Engineer: The target is a prephenate/arogenate dehydrogenase domain-containing protein from Planctomycetota: MLRRTPEEHDQALARTSHLPHLVAAALAGSLSEEDTELSATGLRDTTRIAAGDPSLWVPIFQHNSSAITTALARFQAQLEEFSDGLRRDDGCALQKLLEEAKRKRDGLG

The starting binder is a nanobody, numbered sequentially along its chain: QVQLQESGGGLVQPGGSLRLSCAASGTTLDDYPTGWYRQAPGKERELVASIEPVGYTEYAESVEGRFTISRDNVKNTLYLQMNSLKPEDTAMYYCRDDYYDSWGQGTQVTVSS

Modelled complex:
């Protein structure tokens, strides 16, 4: 049987839908007005879903906040690894992080 | 080439019912949150009902208990069952694909006494 419990669906959606939206919104929200005037294809692509309706998303975030918080913690740990690599000027660490991310992204198709 | 086509609107008396449909192509309604919106003359567009992939739903306070959103994943179609209609429900009703920021052209619902 391939059915999931509601909790299992909530955890899967937190990782695959809710967190991506939250991250895109956070990235867009971190920009200055000047940055948005100079935006490039990469910024537009990575923040596209932040154009979604806040009225739709706030209840989603509130309903699934526990699972989203767990998924967010994993993402924050990943960001810290990149930040550490940058602070240490560690090109080997940065290369490995980018290669693993590319491998996973390529698997999405 | 996301296409959303609403239908099912019309003129109805207070207390009546209507079922709206939104047929989608170029997108899949079952793997992203989506919903129905309405815009009355002179008012801002508002979210009326939403549904998540797992089937969890939310409603605007003004329609809770009267409206029901649902989805047919085989037909890739979103529905809004509207019961106990009031004149205040008179509006153009739209479905929206939040992922692609795409709207249908709308279907008019008019509730007149």
């Amino acid at each position: 049987m391939l059915r999931r419990t509601p909790e299992e669906h909530d955890q899967a959606l937190a990782r695959t839908s809710h967190l991506p939206h939250l991250v895109a919104a956070a990235l867009a929200g971190s920009l200055s007005e000047e940055d948005t005037e100079l935006s490039a294809t990469g910024l537009r692509d990575t923040t596209r879903i932040a154009a979604g309706d806040p009225s739709l998303w706030v209840p989603i975030f509130q309903h699934n906040s526990s699972a989203i918080t767990t998924a967010l913690a994993r993402f924050q740990a990943q960001l810290e690894e990149f930040s550490d690599g940058l602070r240490r000027d560690d090109g080997c660490a940065l290369q490995k992080l980018l290669e693993e991310a590319k491998r996973k992204r390529d698997g999405l198709g | 080439q996301v296409q959303l086509q609403e239908s099912g609107g019309g003129l109805v008396q207070p207390g009546g019912s209507l079922r709206l449909s939104c047929a989608a192509s170029g997108t899949t309604l079952d793997d992203y949150p989506t919903g129905w919106y309405r815009q009355a003359p002179g008012k801002e567009r508002e979210l009326v009902a939403s549904i998540e992939p797992v089937g969890y739903t939310e409603y605007a306070e003004s329609v809770e208990g009267r409206f029901t959103i649902s989805r047919d994943n085989v037909k890739n179609t979103l529905y809004l069952q509207m019961n106990s209609l009031k004149p205040e429900d008179t509006a153009m009703y739209y479905c929206r694909d939040d992922y692609y920021d795409s709207w249908g052209q709308g279907t008019q619902v008019t509730v007149s006494s």

Where do they meet?

Analyst: On a mostly helical surface. The binder's CDR1 Tyr32 and Pro33 rest against target Trp57, with Pro33 also touching Leu56 and Ile60. CDR2 spans target His9, Leu13, His18, Pro59 and His63, while CDR3 reaches Arg48, Ile49 and the loop at Gly52 and Asp53. Framework residues Tyr37 and Leu47 join in. Every structure and outcome here is computed, and none is measured.

Engineer: Would P33A with P53K disrupt binding?

Analyst: Yes, severely, by prediction. Binder Pro33 loses the ring that lies against target Leu56, Trp57 and Ile60, while binder Pro53, in CDR2, has no steady contact to lose. The variant cannot be placed reliably, and neither replacement can be blamed alone.

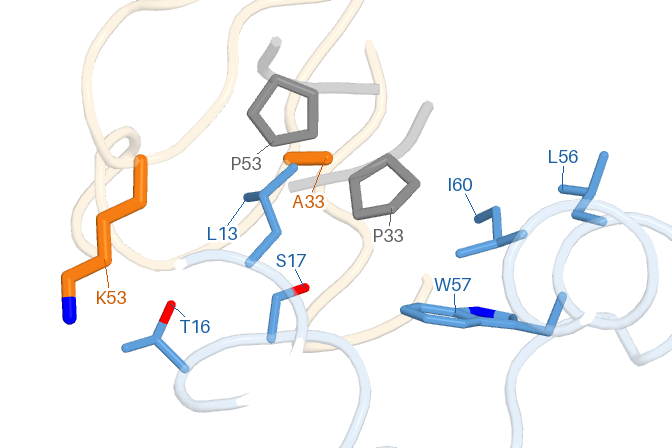
P33A and P53K near target Leu13, Leu56, Trp57 and Ile60, with old side chains gray, new ones orange and target residues blue. Dashes in these pictures mark polar contacts in a single prediction; only those that persist from model to model count as bonds in the text.

Engineer: What does D98Y do to affinity?

Analyst: It lowers predicted affinity sharply. Binder Asp98 hydrogen-bonds to target Trp57 and the Asp53 backbone, close against Gly52 and Leu56. A bulky tyrosine probably cannot reproduce that geometry, and no dependable pose emerges.

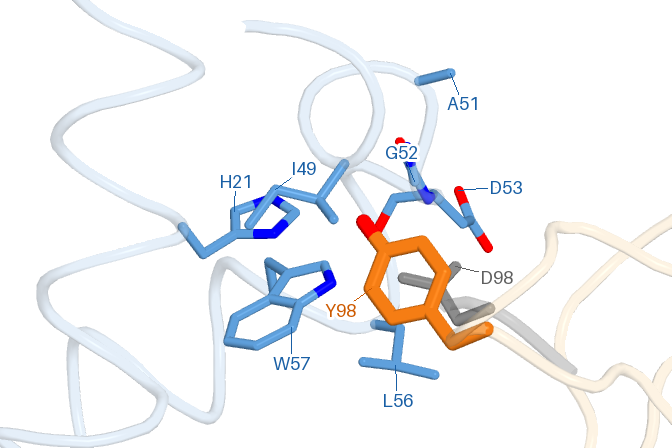
D98Y overlaid on the earlier pose, near target Gly52, Asp53, Leu56 and Trp57.

Engineer: Is the binder worse after Y100F?

Analyst: No, it is predicted to bind about the same, so the starting design remains the current lead. In CDR3, Tyr100 only grazes target Arg48 and phenylalanine makes no lasting contact, so the hydroxyl seems dispensable. Elsewhere, binder Tyr56 gains a hydrogen bond to target Asp10.

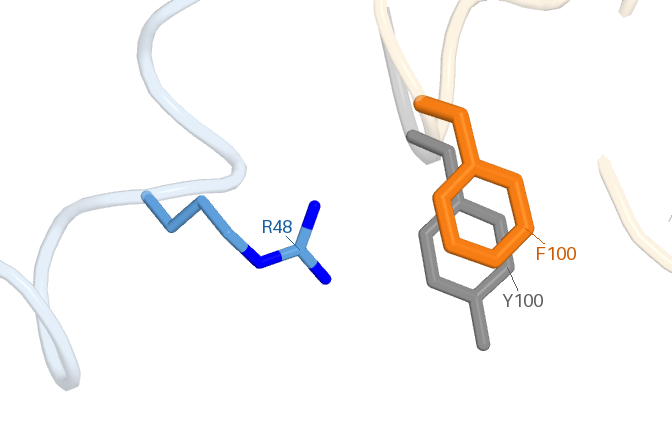
Y100F beside target Arg48.

Engineer: How does D98R compare with the current lead?

Analyst: It falls far short in the prediction, with no settled pose. Arginine is long and donates hydrogen bonds, whereas the target's Trp57 and Asp53 backbone appear to need a compact acceptor.

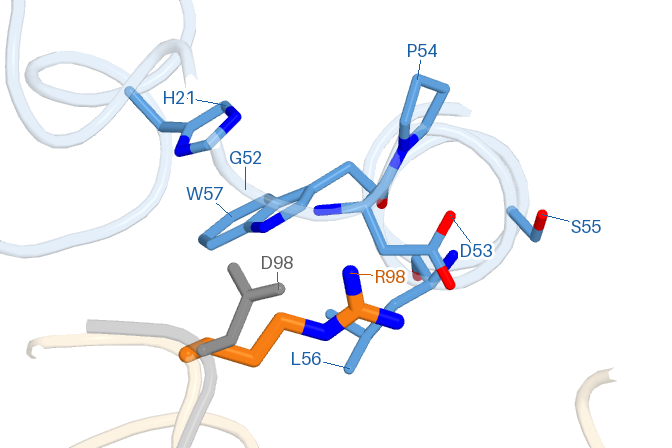
D98R overlaid on the earlier pose, near target Gly52, Asp53, Leu56 and Trp57.

Engineer: Would V54Y disrupt binding?

Analyst: No, it enhances predicted binding and becomes the current lead. In CDR2, Val54 touches target His9 and Leu13. Tyrosine keeps both and adds a hydrogen bond to target Arg4, so its broader face and longer reach plausibly help.

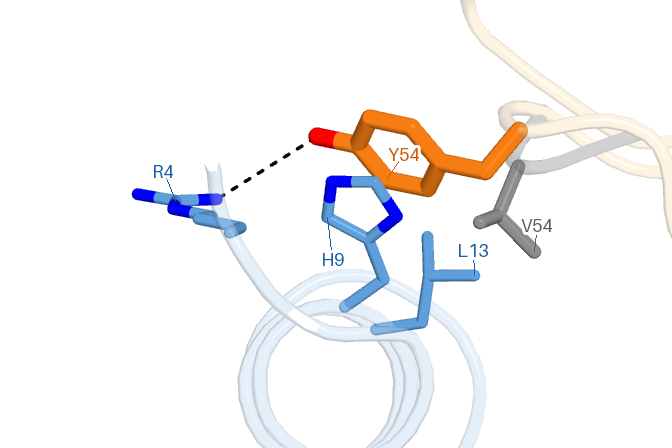
V54Y with target Arg4, His9 and Leu13.

Engineer: What does Y99D do to affinity?

Analyst: Predicted affinity drops steeply, and the pose becomes uncertain. Binder Tyr99 lies against target Ile49 and bonds to Arg48 through its backbone. Aspartate might seem a good partner for arginine, but the ring's nonpolar surface probably matters more.

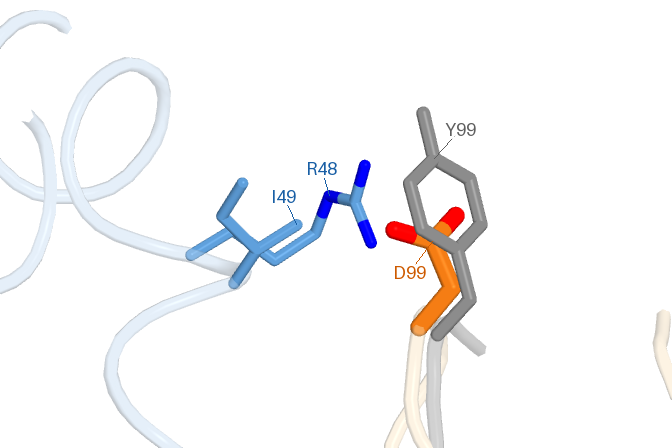
Y99D beside target Arg48 and Ile49.

Engineer: Is the binder worse after Y56F with D98E?

Analyst: Yes, much worse by prediction, with no trustworthy pose. Binder residue 56, beside target His63, loses its hydroxyl. Glutamate keeps the charge at 98, but its extra carbon may misalign the bonds to target Asp53 and Trp57. This step cannot separate those effects.

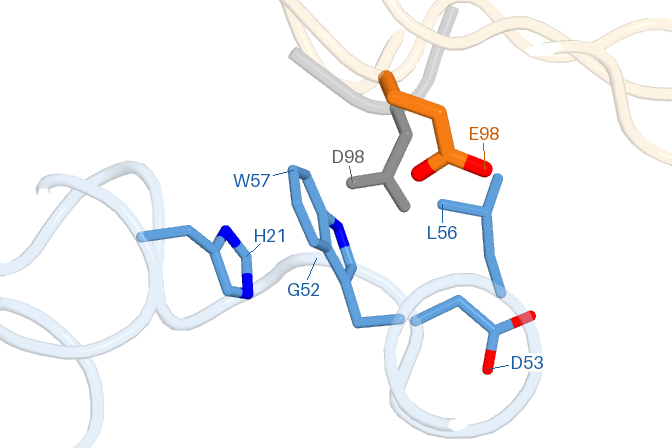
D98E overlaid on the earlier pose, near target Gly52, Asp53, Leu56 and Trp57.

Engineer: How does R96Y compare with the current lead?

Analyst: It matches it closely in the prediction and is not kept. In CDR3, Arg96 skims target Ala51, Gly52 and Asp53. Tyrosine settles against Asp53, and binder Tyr32 regains a starting hydrogen bond to target His21, without a net benefit. The positive charge appears optional.

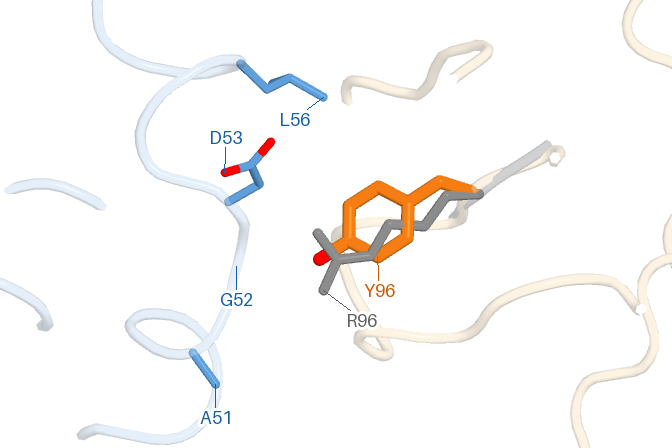
R96Y near target Ala51, Gly52 and Asp53.

Engineer: Would Y54T with D98F disrupt binding?

Analyst: Yes, predicted binding suffers badly, and no reliable pose remains. Threonine gives up the ring that spans target Arg4, His9 and Leu13, and phenylalanine cannot make Asp98's side-chain hydrogen bonds. Either could contribute.

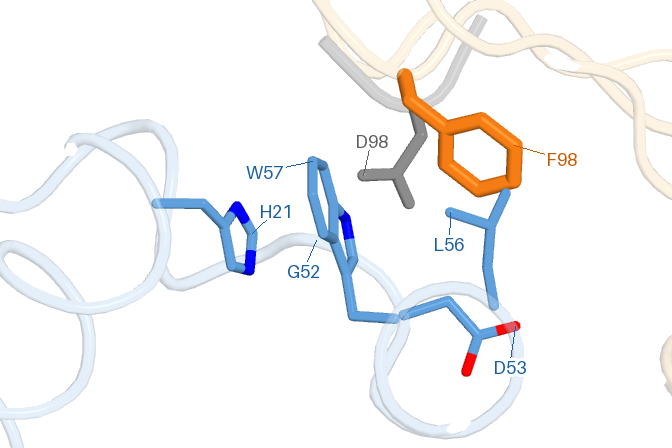
D98F overlaid on the earlier pose, near target Gly52, Asp53, Leu56 and Trp57.

Engineer: What does E58F do to affinity?

Analyst: It raises predicted affinity, and the current lead now carries it alongside V54Y. In CDR2, Glu58 touches only target Pro59, while phenylalanine also covers Ile60 and His63. This largely nonpolar patch likely suits a ring better than a charge.

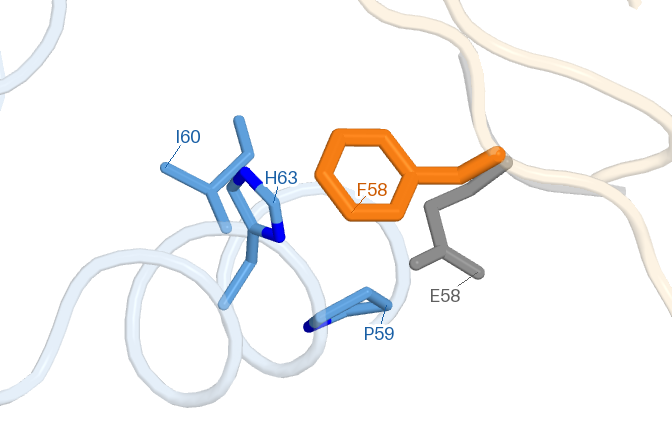
E58F against target Pro59, Ile60 and His63.

Engineer: Is the binder worse after Y56H with D98H?

Analyst: Yes, it is predicted to bind worse. Binder His56 preserves tyrosine's contact and hydrogen bond with target His63. His98 touches target Leu56 but loses the bonds to Asp53 and Trp57, which is the likelier cause. Binder Ser50 and Tyr99 also lose contact with target Leu56 and Ile49, respectively.

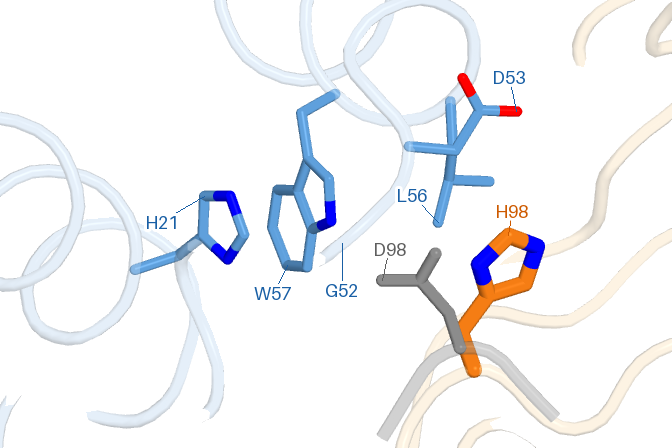
D98H near target Gly52, Asp53, Leu56 and Trp57.

Engineer: How does D30E compare with the current lead?

Analyst: The two are predicted to be about level, so the lead stands. This CDR1 position keeps its charge, and neither side chain steadily touches the target.

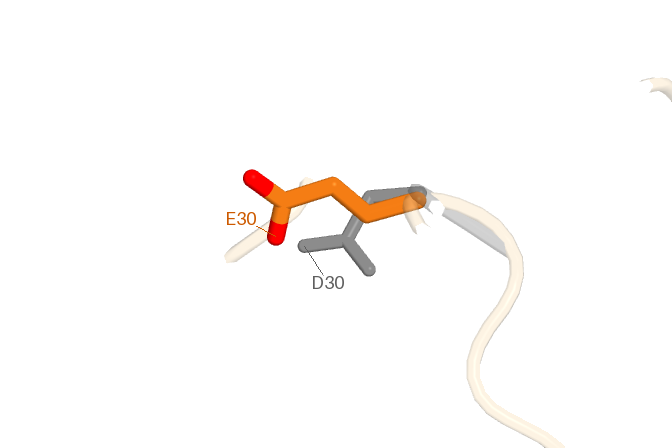
D30E, with no target residue close enough to be drawn.

Engineer: Would Y32F with Y99P disrupt binding?

Analyst: Yes, heavily, in a prediction that yields no firm pose. Binder residue 32 keeps a ring for target Trp57 but loses its hydroxyl. Proline removes Tyr99's ring from target Arg48 and Ile49 and constrains a backbone that bonds to Arg48. That looks more damaging, though it is not isolated.

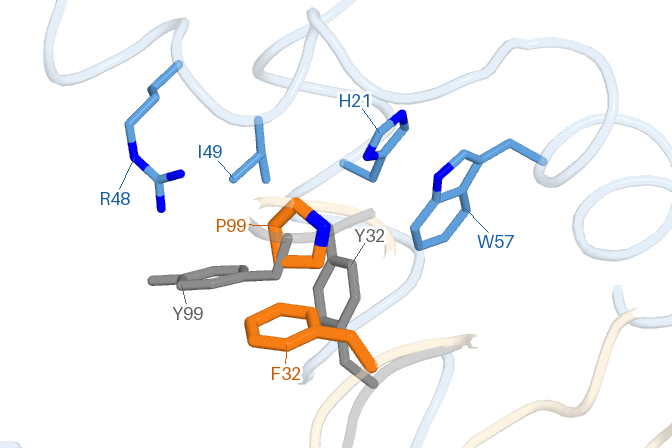
Y99P and Y32F overlaid on the earlier pose, near target His21, Arg48, Ile49 and Trp57.

Engineer: What does F58L with Y100P do to affinity?

Analyst: It greatly lowers predicted affinity and leaves the pose unresolved. Leucine offers less surface than Phe58 to target Pro59, Ile60 and His63. Binder Tyr100 has no stable contact, but proline there could distort CDR3. The blame cannot be divided.

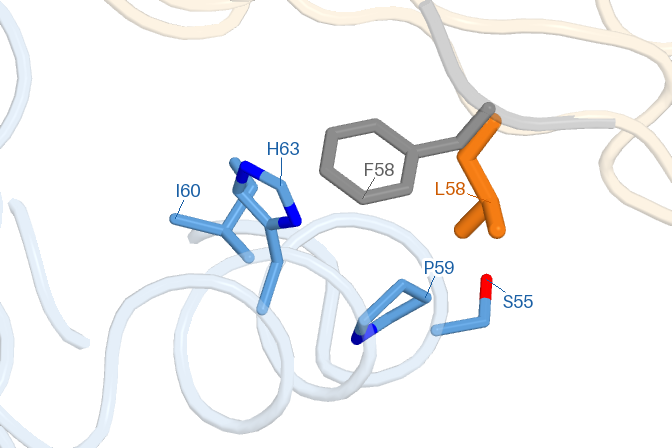
F58L overlaid on the earlier pose, near target Pro59, Ile60 and His63.

Engineer: Is the binder worse after S50G with Y100F?

Analyst: No, it is predicted to bind better, and both replacements enter the current lead. In CDR2, Ser50 touches target Leu56, which glycine scarcely reaches. Binder Phe58 now meets Leu56 and leaves target His63, while binder Tyr56 loses its hydrogen bond to His63. Phe100 stays out of steady contact. Glycine may make room for Phe58, since Y100F alone changes little in an earlier step, but S50G is not tested alone.

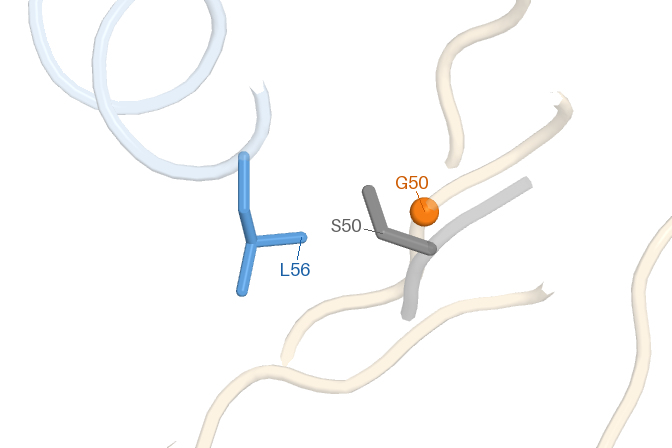
S50G beside target Leu56.

Engineer: How does R96D compare with the current lead?

Analyst: Its predicted affinity falls far below. Arg96's light contact with target Ala51, Gly52 and Asp53 disappears, and binder Tyr32 comes away from target Trp57. Since tyrosine is tolerated here, the trouble may be a negative charge near target Asp53 and binder Asp98.

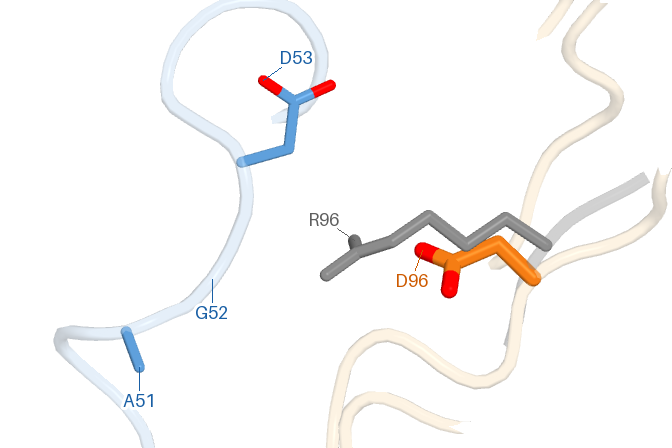
R96D near target Ala51, Gly52 and Asp53.

Engineer: Would Y56H alone disrupt binding?

Analyst: No, predicted binding looks undisturbed, and the lead keeps tyrosine. Either ring rests against target His63. This supports D98H as the cause of the earlier pair's decline.

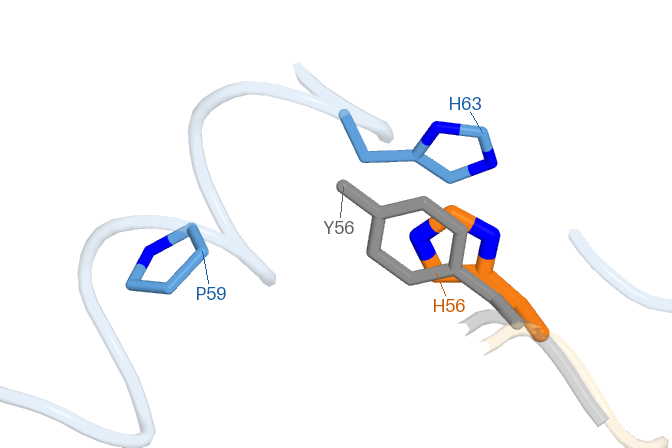
Y56H near target Pro59 and His63.

Engineer: What does P33T do to affinity?

Analyst: It cuts predicted affinity drastically, leaving no convincing pose. Threonine brings a hydroxyl toward target Leu56, Trp57 and Ile60 and frees the CDR1 backbone. Proline's nonpolar, rigid ring probably matters, which also fits the pair containing P33A.

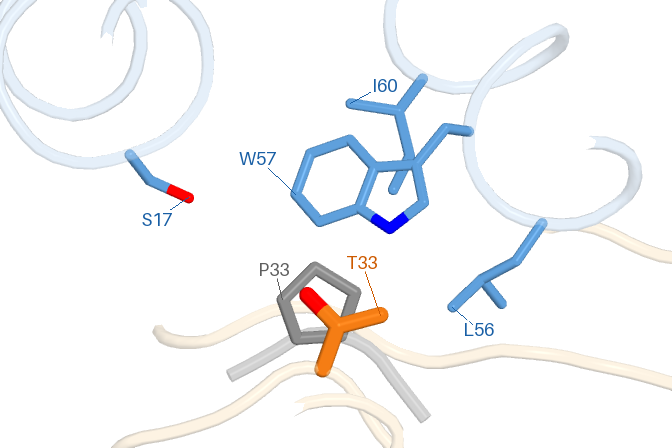
P33T near target Leu56, Trp57 and Ile60.

Engineer: Is the binder worse after Y56T with D98G?

Analyst: Yes, it is predicted to be far worse. Binder Thr56 still touches target His63, but Gly98 loses all of aspartate's steady contacts, and binder Phe58 shifts from target Leu56 to His63. Losing Asp98 is the probable cause, although Y56T may contribute.

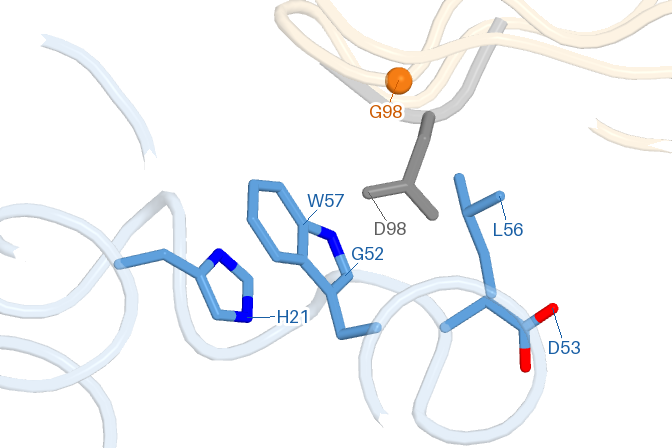
D98G near target Gly52, Asp53, Leu56 and Trp57.

Engineer: Which design comes out best overall?

Analyst: The one carrying S50G, V54Y, E58F and Y100F: QVQLQESGGGLVQPGGSLRLSCAASGTTLDDYPTGWYRQAPGKERELVAGIEPYGYTFYAESVEGRFTISRDNVKNTLYLQMNSLKPEDTAMYYCRDDYFDSWGQGTQVTVSS

It is predicted to bind far better than the starting design, with moderate confidence in the interface.

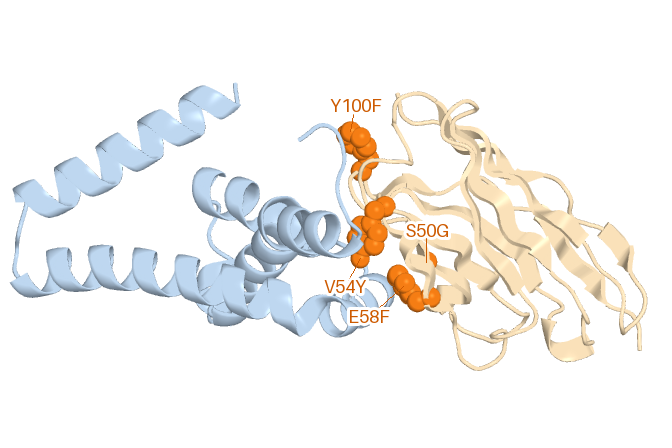
The whole final complex, with the target pale blue, the binder pale orange and side chains that differ from the start as orange spheres.

Engineer: What does this target want from a binder?

Analyst: The predictions favor nonpolar cover around target Leu56, Trp57, Pro59 and Ile60, from binder Pro33 and Phe58, together with Gly50 in the best design. They favor Asp98 as a short acceptor for target Trp57 and the Asp53 backbone, and Tyr99 against target Arg48 and Ile49. Binder Tyr54 suits target His9 and Leu13, although its bond to Arg4 is absent from the final model. Binder Tyr37 and Glu52 keep hydrogen bonds to target Asp53 and His18, but are never varied.

There is latitude at binder positions 30, 56 and 100 for glutamate, histidine and phenylalanine, respectively. The predictions argue against replacing Pro33 or Asp98 and against aspartate at 96 or 99. Proline at 99 or 100 also looks risky, though that evidence comes only from paired replacements.